Engineer: The site is a stretch of helices where exposed hydrophobic side chains lie among acidic and basic ones, so a binder has to cover the greasy patches without stranding a charge. The target is a group-specific protein from Paenibacillaceae.

Its sequence is: MEDLNNRYNRLVEKEDQLLEELETIETYVDGMLSYTHKEGDRFQMTMIEGILNAVFALESDRRQHLLHVRFEKAMLSCRLQKQV

The starting minibinder, with 94 residues, is: MTEKEAKKKRKKFNKKLIKLAKELLKEGDKFKAYKILLDIAYDEGDKELKAAKNPEEVMFAKESMDSSLDVVTLFFAGDDEDLKEFKKDLLKNN

Here is the predicted structure of the unmutated complex.
Amino acid sequence: MEDLNNRYNRLVEKEDQLLEELETIETYVDGMLSYTHKEGDRFQMTMIEGILNAVFALESDRRQHLLHVRFEKAMLSCRLQKQV
Amino acid sequence: MTEKEAKKKRKKFNKKLIKLAKELLKEGDKFKAYKILLDIAYDEGDKELKAAKNPEEVMFAKESMDSSLDVVTLFFAGDDEDLKEFKKDLLKNN
């Protein structure tokens, strides 16, 4: 009983942390895509693609973690509603 | 909602994703299209999770979101094997 509420609150905190991290990553991705559009011809395109893929991998990792957190929150919410 | 109803809704949503992906790729920015489609899949999954009334519906929402994310990833995975492999590892650990 107590453990479910505490677990839910910790998931909310983790969700908030992941959202802040994703905001940072998405801002850099937008900037990198804009810079690549304007200046990409100056550089080796294979290396630019490698850099973008690495950043997308980082973003994907955080999004998958956020997805897991949101699934756990939904499951706990159903359990907590039944206790009422 | 029954399992059969959930599968029909998932198939219909995934068809819309594929249609949108084809339209966005005509504009020529593969990475921007990928980001837009991921955001749409996540937003729909979040709505389904919030609407779920019991653990069975939560699992249907999870299955639908996993399916939609696979559709988006597979559609864009031709030149991006590292991203595809990374996603498979995350789903495996769930």

Analyst: All structures and binding effects here are model predictions, not experimental findings. The binder meets the target through helices 2 and 3. Each candidate is compared with the reference, the best design so far.

Engineer: Begin with D46Q and K53H. Binder D46 forms a salt bridge with target R70, and loop residue K53 grazes target C78. Better, worse or a tie?

Analyst: Worse, by prediction, with no reliable pose. Glutamine lacks the charge to pair with R70, a plausible cause, though K53H could contribute.

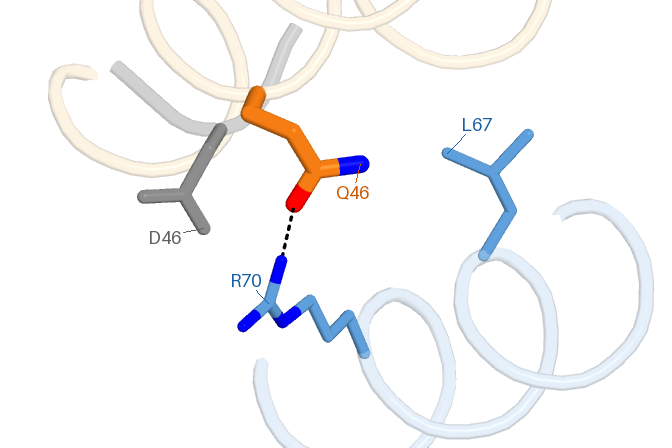
D46Q near target L67 and R70, with the old side chain gray, the new one orange and target residues blue. Dashes in these pictures mark polar contacts in a single prediction; the text counts only contacts that most of the models share.

Engineer: D46G changes the same partner of R70, together with D80I in a loop without steady target contact. Is binding expected to rise, hold or fall?

Analyst: Likely to fall, and the pose is uncertain. Glycine removes the carboxylate and can loosen a helix. Both candidates suggest the acid matters, but neither isolates it.

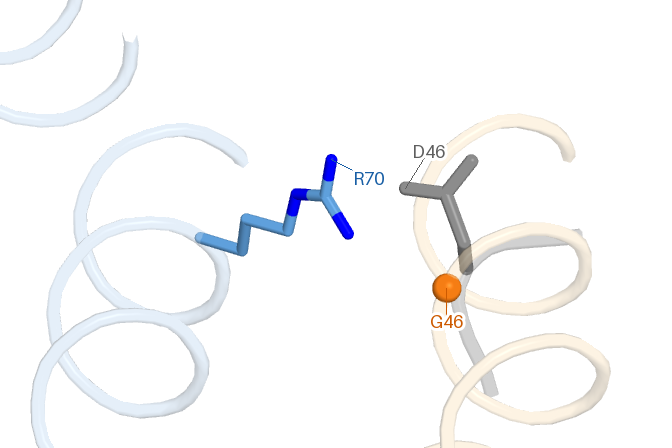
D46G beside target R70.

Engineer: On helix 3, V58 rests against target A74 and M75, and K62 against target F71. True or false: V58A with K62M would outperform the reference.

Analyst: True in the predictions, and this becomes the reference. A58 now touches F71, while M62 covers L67, H68 and F71. Binder K35 also gains contact with target E59, and binder L49 leaves A74. Methionine probably suits this nonpolar patch better than a charged lysine, and alanine may let the helix settle closer, but their shares are unresolved.

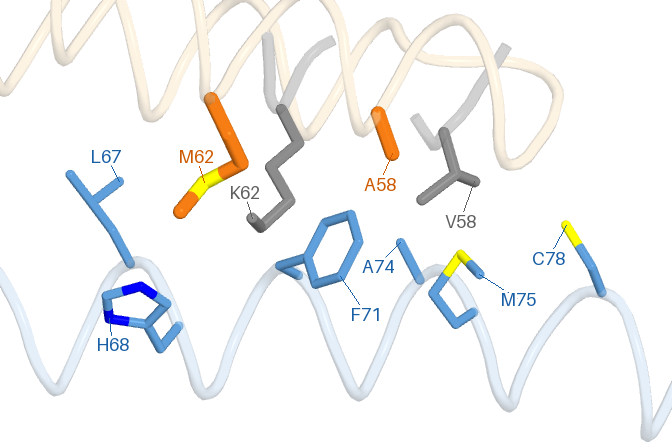
V58A and K62M near target L67, H68, F71, A74, M75 and C78.

Engineer: Binder K35 lies along target V29, L33, F56 and E59, forming a salt bridge with E59. How would K35L fare?

Analyst: Likely far worse, with no dependable pose. Lysine offers a hydrocarbon stem for the nonpolar residues and a charged tip for E59. Leucine supplies only hydrocarbon, which presumably is not enough.

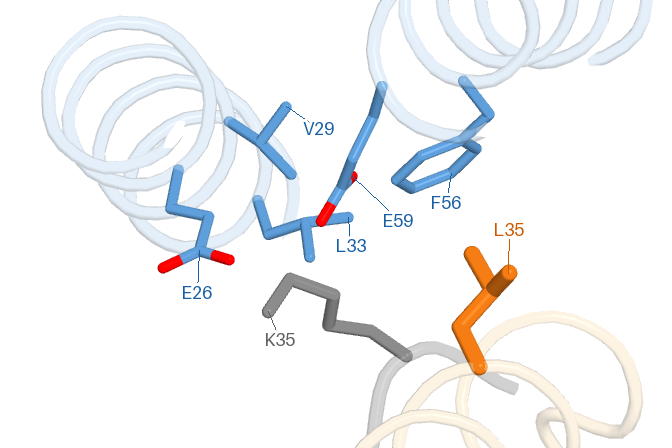
K35L among target E26, V29, L33, F56 and E59.

Engineer: Next are G45K, where the glycine just brushes target L67, and A58V, where the alanine contacts F71. Which is it: better, worse or tied?

Analyst: Predicted worse, and the model cannot place the binder with confidence. Both mutations add bulk facing the target and might hold the helices away from it, though either could be responsible.

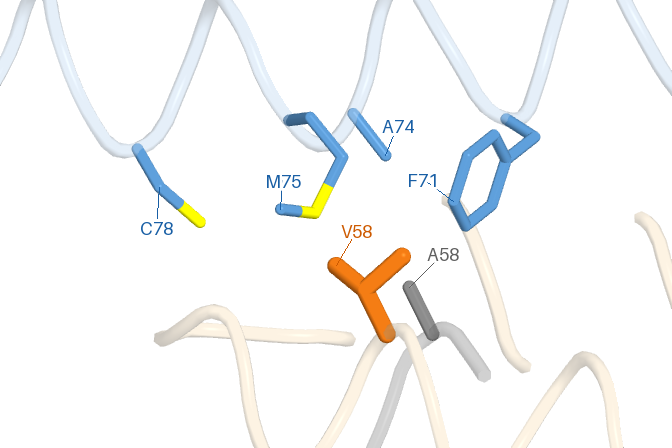
A58V near target F71, A74, M75 and C78.

Engineer: Binder D43 makes a salt bridge with target R63. Should D43N keep, gain or lose binding?

Analyst: It is expected to lose a great deal, and no clear pose emerges. Asparagine is nearly the same size but neutral, which points to the charge pairing with R63.

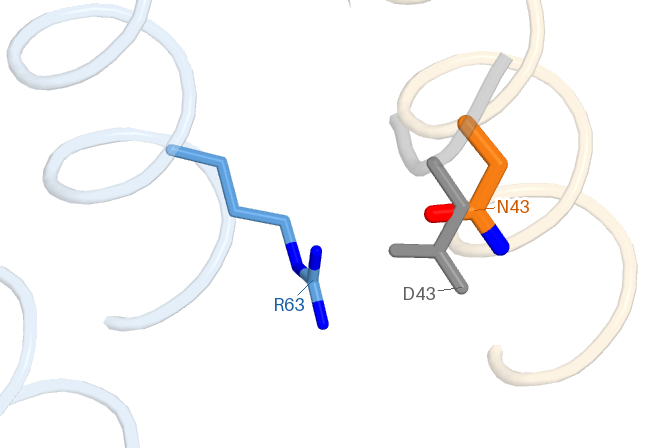
D43N beside target R63.

Engineer: K35Y replaces the lysine spanning V29, L33, F56 and E59, and P55V replaces a proline set against target M75 and C78. Would this pair beat the reference?

Analyst: No, it is predicted to fall far short, without a trustworthy pose. Tyrosine cannot form the salt bridge to E59, consistent with the leucine result. The effect of P55V cannot be separated.

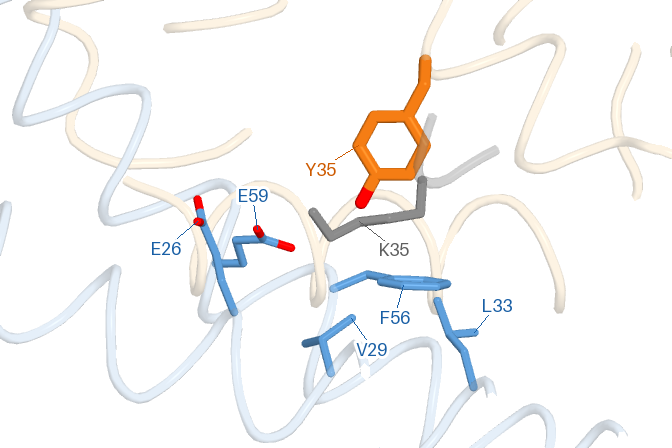
K35Y, laid onto the earlier design's pose, with target E26, V29, L33, F56 and E59.

Engineer: Binder D39 pairs with R63 but also sits near the like charges of target E26 and E59. Were the binder to carry D39N, how would it compare?

Analyst: Likely worse, with the binding mode unresolved. Neutralizing D39 should ease the repulsion, but its attraction to R63 seems to be worth more.

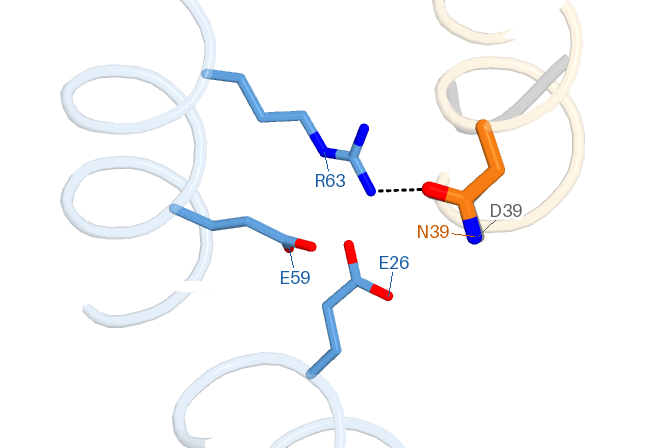
D39N near target E26, E59 and R63.

Engineer: Take K35T alone, again at the lysine that covers V29, L33 and F56 and pairs with E59. Better, worse or even?

Analyst: Much worse in the model, with no settled pose. Threonine is short, uncharged and less comfortable in a helix, so it probably serves neither the hydrophobic patch nor E59.

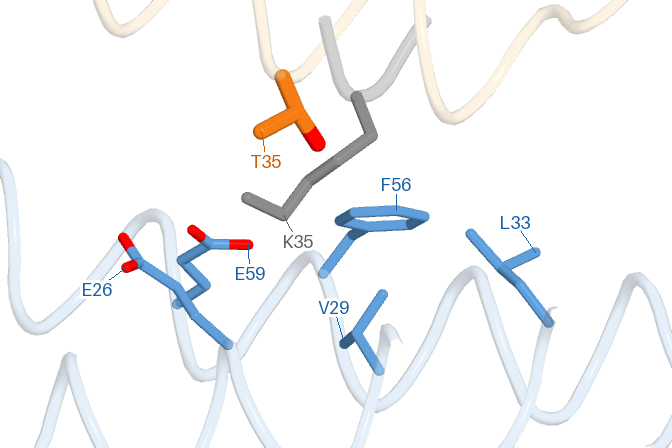
K35T among target E26, V29, L33, F56 and E59.

Engineer: M65 on helix 3 leans on target L67. What is expected of binding with M65H?

Analyst: A likely gain, so it is carried forward. H65 keeps the L67 contact and adds a hydrogen bond to target Q64, while binder L49 also reaches L67. A polar side chain may suit this border between polar and nonpolar surface.

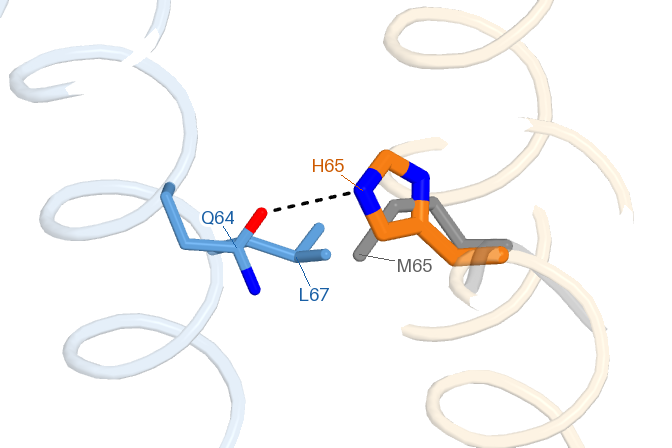
M65H beside target Q64 and L67.

Engineer: Binder Y42 hydrogen bonds to target S60, including its backbone, and lies against R63. True or false: Y42G would improve on the reference.

Analyst: False, it is predicted to do far worse, and the pose becomes unreliable. Glycine gives up both ring and hydroxyl, probably leaving a gap in the interface and a more flexible helix.

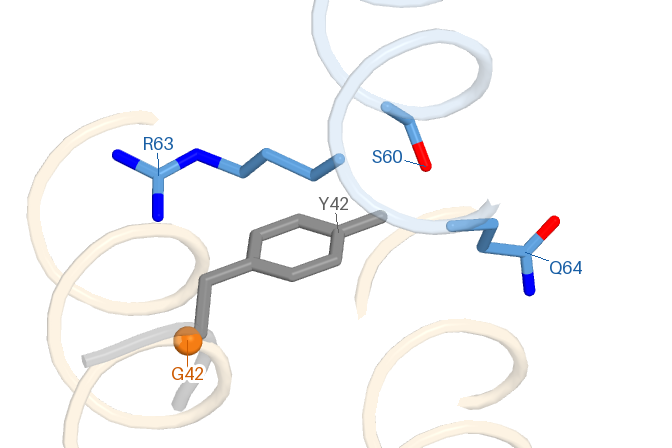
Y42G near target S60, R63 and Q64.

Engineer: Binder Y34 contacts target F56, and L38 only skims S60. How would Y34I with L38E fare?

Analyst: Likely on par, so the reference stays. I34 scarcely reaches F56, E38 has no steady contact, and binder K30 loses a salt bridge to target E49. These contacts seem dispensable, unless opposing effects cancel.

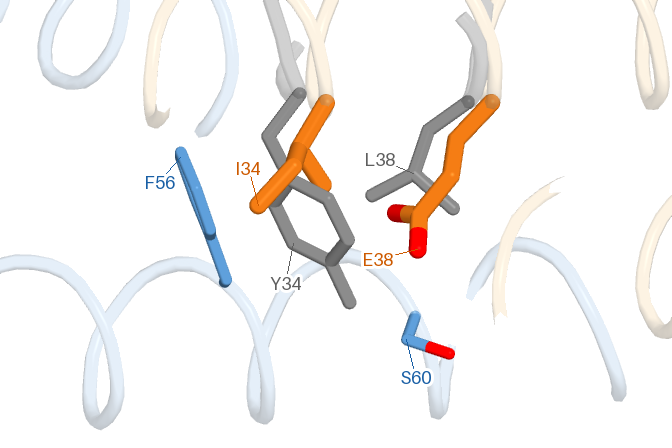
Y34I and L38E near target F56 and S60.

Engineer: F86, on binder helix 4, makes no steady contact with the target. Is F86E better, worse or a tie?

Analyst: Better, as computed, and it becomes the reference. E86 has no steady target contact either, so the contacts do not explain the gain.

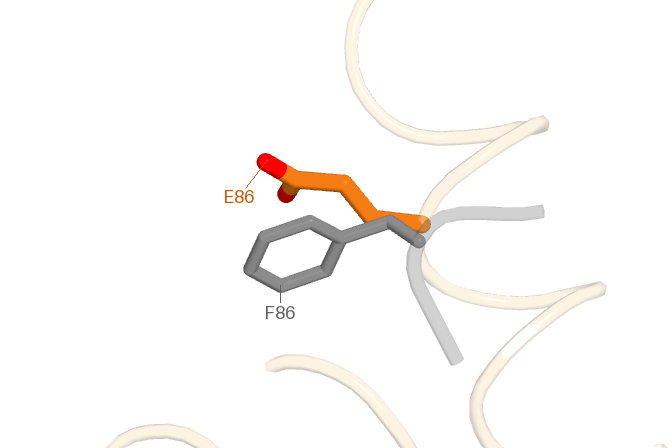
F86E, with no target residue close enough to be drawn.

Engineer: D43E alters a salt bridge partner of R63, and L49F alters a leucine nestled against target L67, R70 and F71. Does the pair keep, gain or lose binding?

Analyst: It is predicted to lose heavily, with no credible pose. Glutamate preserves the charge but lengthens its reach, and phenylalanine is bulkier than leucine. Either might upset a close fit.

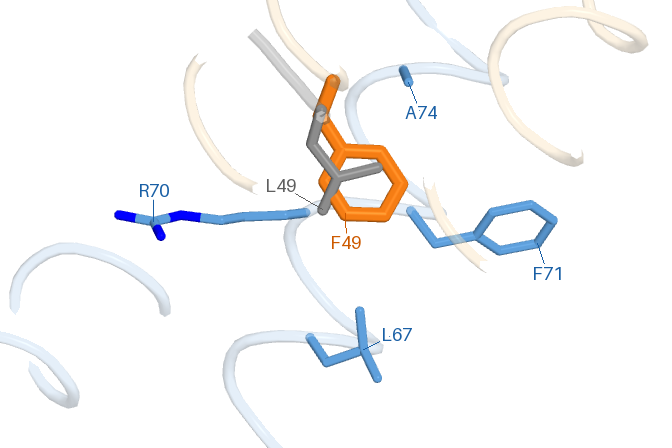
L49F near target L67, R70, F71 and A74.

Engineer: D39 pairs with R63 close to E59, while Y42 now hydrogen bonds to S60 and Q64 and rests on R63 and Q64. Would D39K with Y42L outperform the reference?

Analyst: No, it would underperform badly by prediction, and its placement is uncertain. Lysine could favor E59 but should repel R63, and leucine cannot make the tyrosine's hydrogen bonds. Both may contribute.

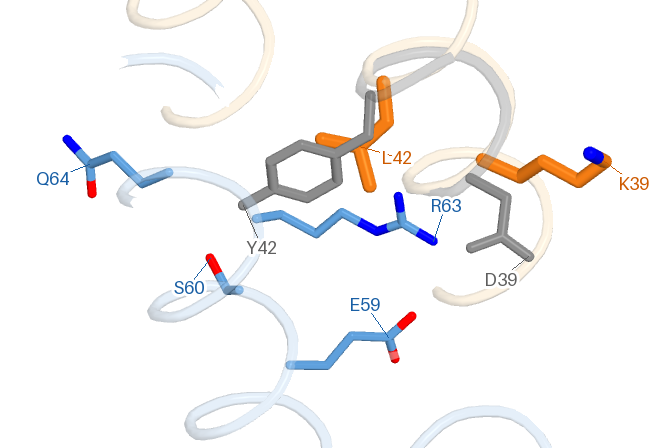
Y42L and D39K near target E59, S60, R63 and Q64.

Engineer: Y42G comes up again, on a reference that now includes F86E, with the tyrosine bonding to S60 and Q64 and lying on R63. How would it do here?

Analyst: Likely far worse, again lacking a firm pose. The same result in both backgrounds supports the tyrosine as an anchor, without separating its ring from its hydroxyl.

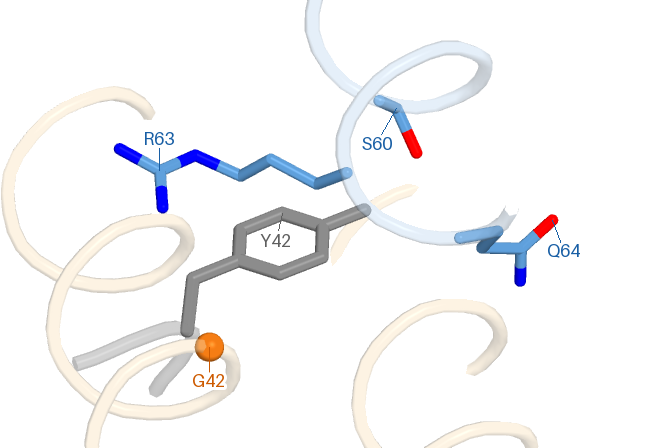
Y42G with target S60, R63 and Q64.

Engineer: D29M changes a loop residue that grazes target H37. K35R changes the lysine that lies on V29, L33 and F56 and pairs with E59. Better, worse or tied?

Analyst: Far worse in the predictions. M29 has no steady contact. R35 keeps the E59 salt bridge, adds one to target D30, hydrogen bonds to the E26 backbone and touches E26 and V29. But it leaves L33 and F56 and approaches the like charge of R63. Binder D43 also loses its R63 salt bridge, and Y42 its hydrogen bond to Q64. D29M clouds the attribution, but position 35 appears to need lysine's shape as well as its charge.

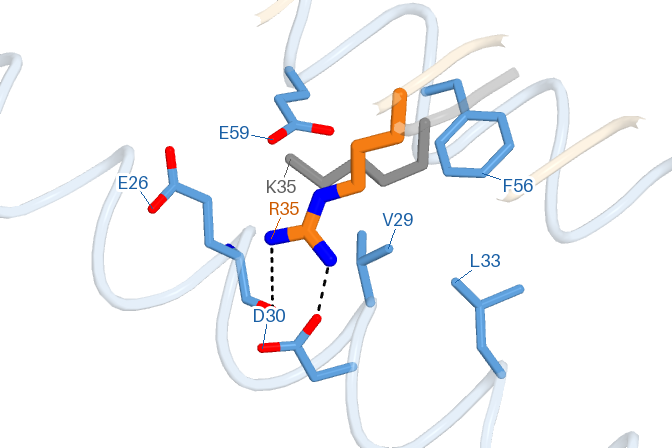
K35R among target E26, V29, D30, L33, F56 and E59.

Engineer: In the current reference, L38 has no steady target contact and H65 rests on L67. Is L38K with H65S expected to gain, keep or lose binding?

Analyst: Likely to gain, and both are carried forward. K38 hydrogen bonds to target S60, while S65 only brushes L67. The new bond may help, and bulk at 65 seems unnecessary, but neither mutation is isolated.

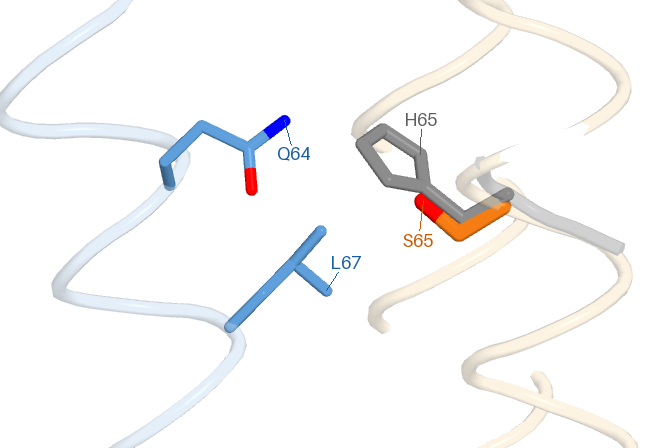
H65S beside target Q64 and L67.

Engineer: Which design is best overall?

Analyst: That one, carrying L38K, V58A, K62M, M65S and F86E relative to the start. It is predicted to bind far better than the starting design, with a confidently modelled interface.

Its sequence is: MTEKEAKKKRKKFNKKLIKLAKELLKEGDKFKAYKILKDIAYDEGDKELKAAKNPEEAMFAMESSDSSLDVVTLFFAGDDEDLKEEKKDLLKNN

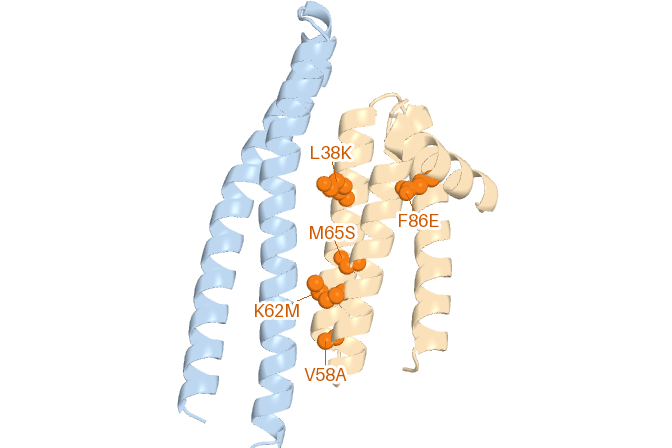
The final complex, with the target pale blue, the binder pale orange and side chains that differ from the start as orange spheres.

Engineer: What does this target want from a binder?

Analyst: The predictions favor a polar center flanked by hydrophobic contacts. On binder helix 2, they favor lysine at 35, its stem across target V29, L33 and F56 and its tip at E59. They favor aspartates at 39 and 43 for R63, and probably at 46, which pairs with both R63 and R70. Tyrosine at 42 covers R63, Q64 and L67 and hydrogen bonds to Q64, while lysine at 38 can reach S60.

On one flank, binder F31 meets target M45, E49, L52 and F56, though no candidate tests it. On the other, binder L49, A58, M59 and M62 gather around target F71, with P55 against M75 and C78. A small residue at 58 together with a flexible, nonpolar one at 62 is favored, and 65 accepts a polar side chain.

The predictions argue against replacing K35 or Y42, neutralizing the acids facing R63 and R70, and, less certainly, adding bulk at 45, 49 or 58.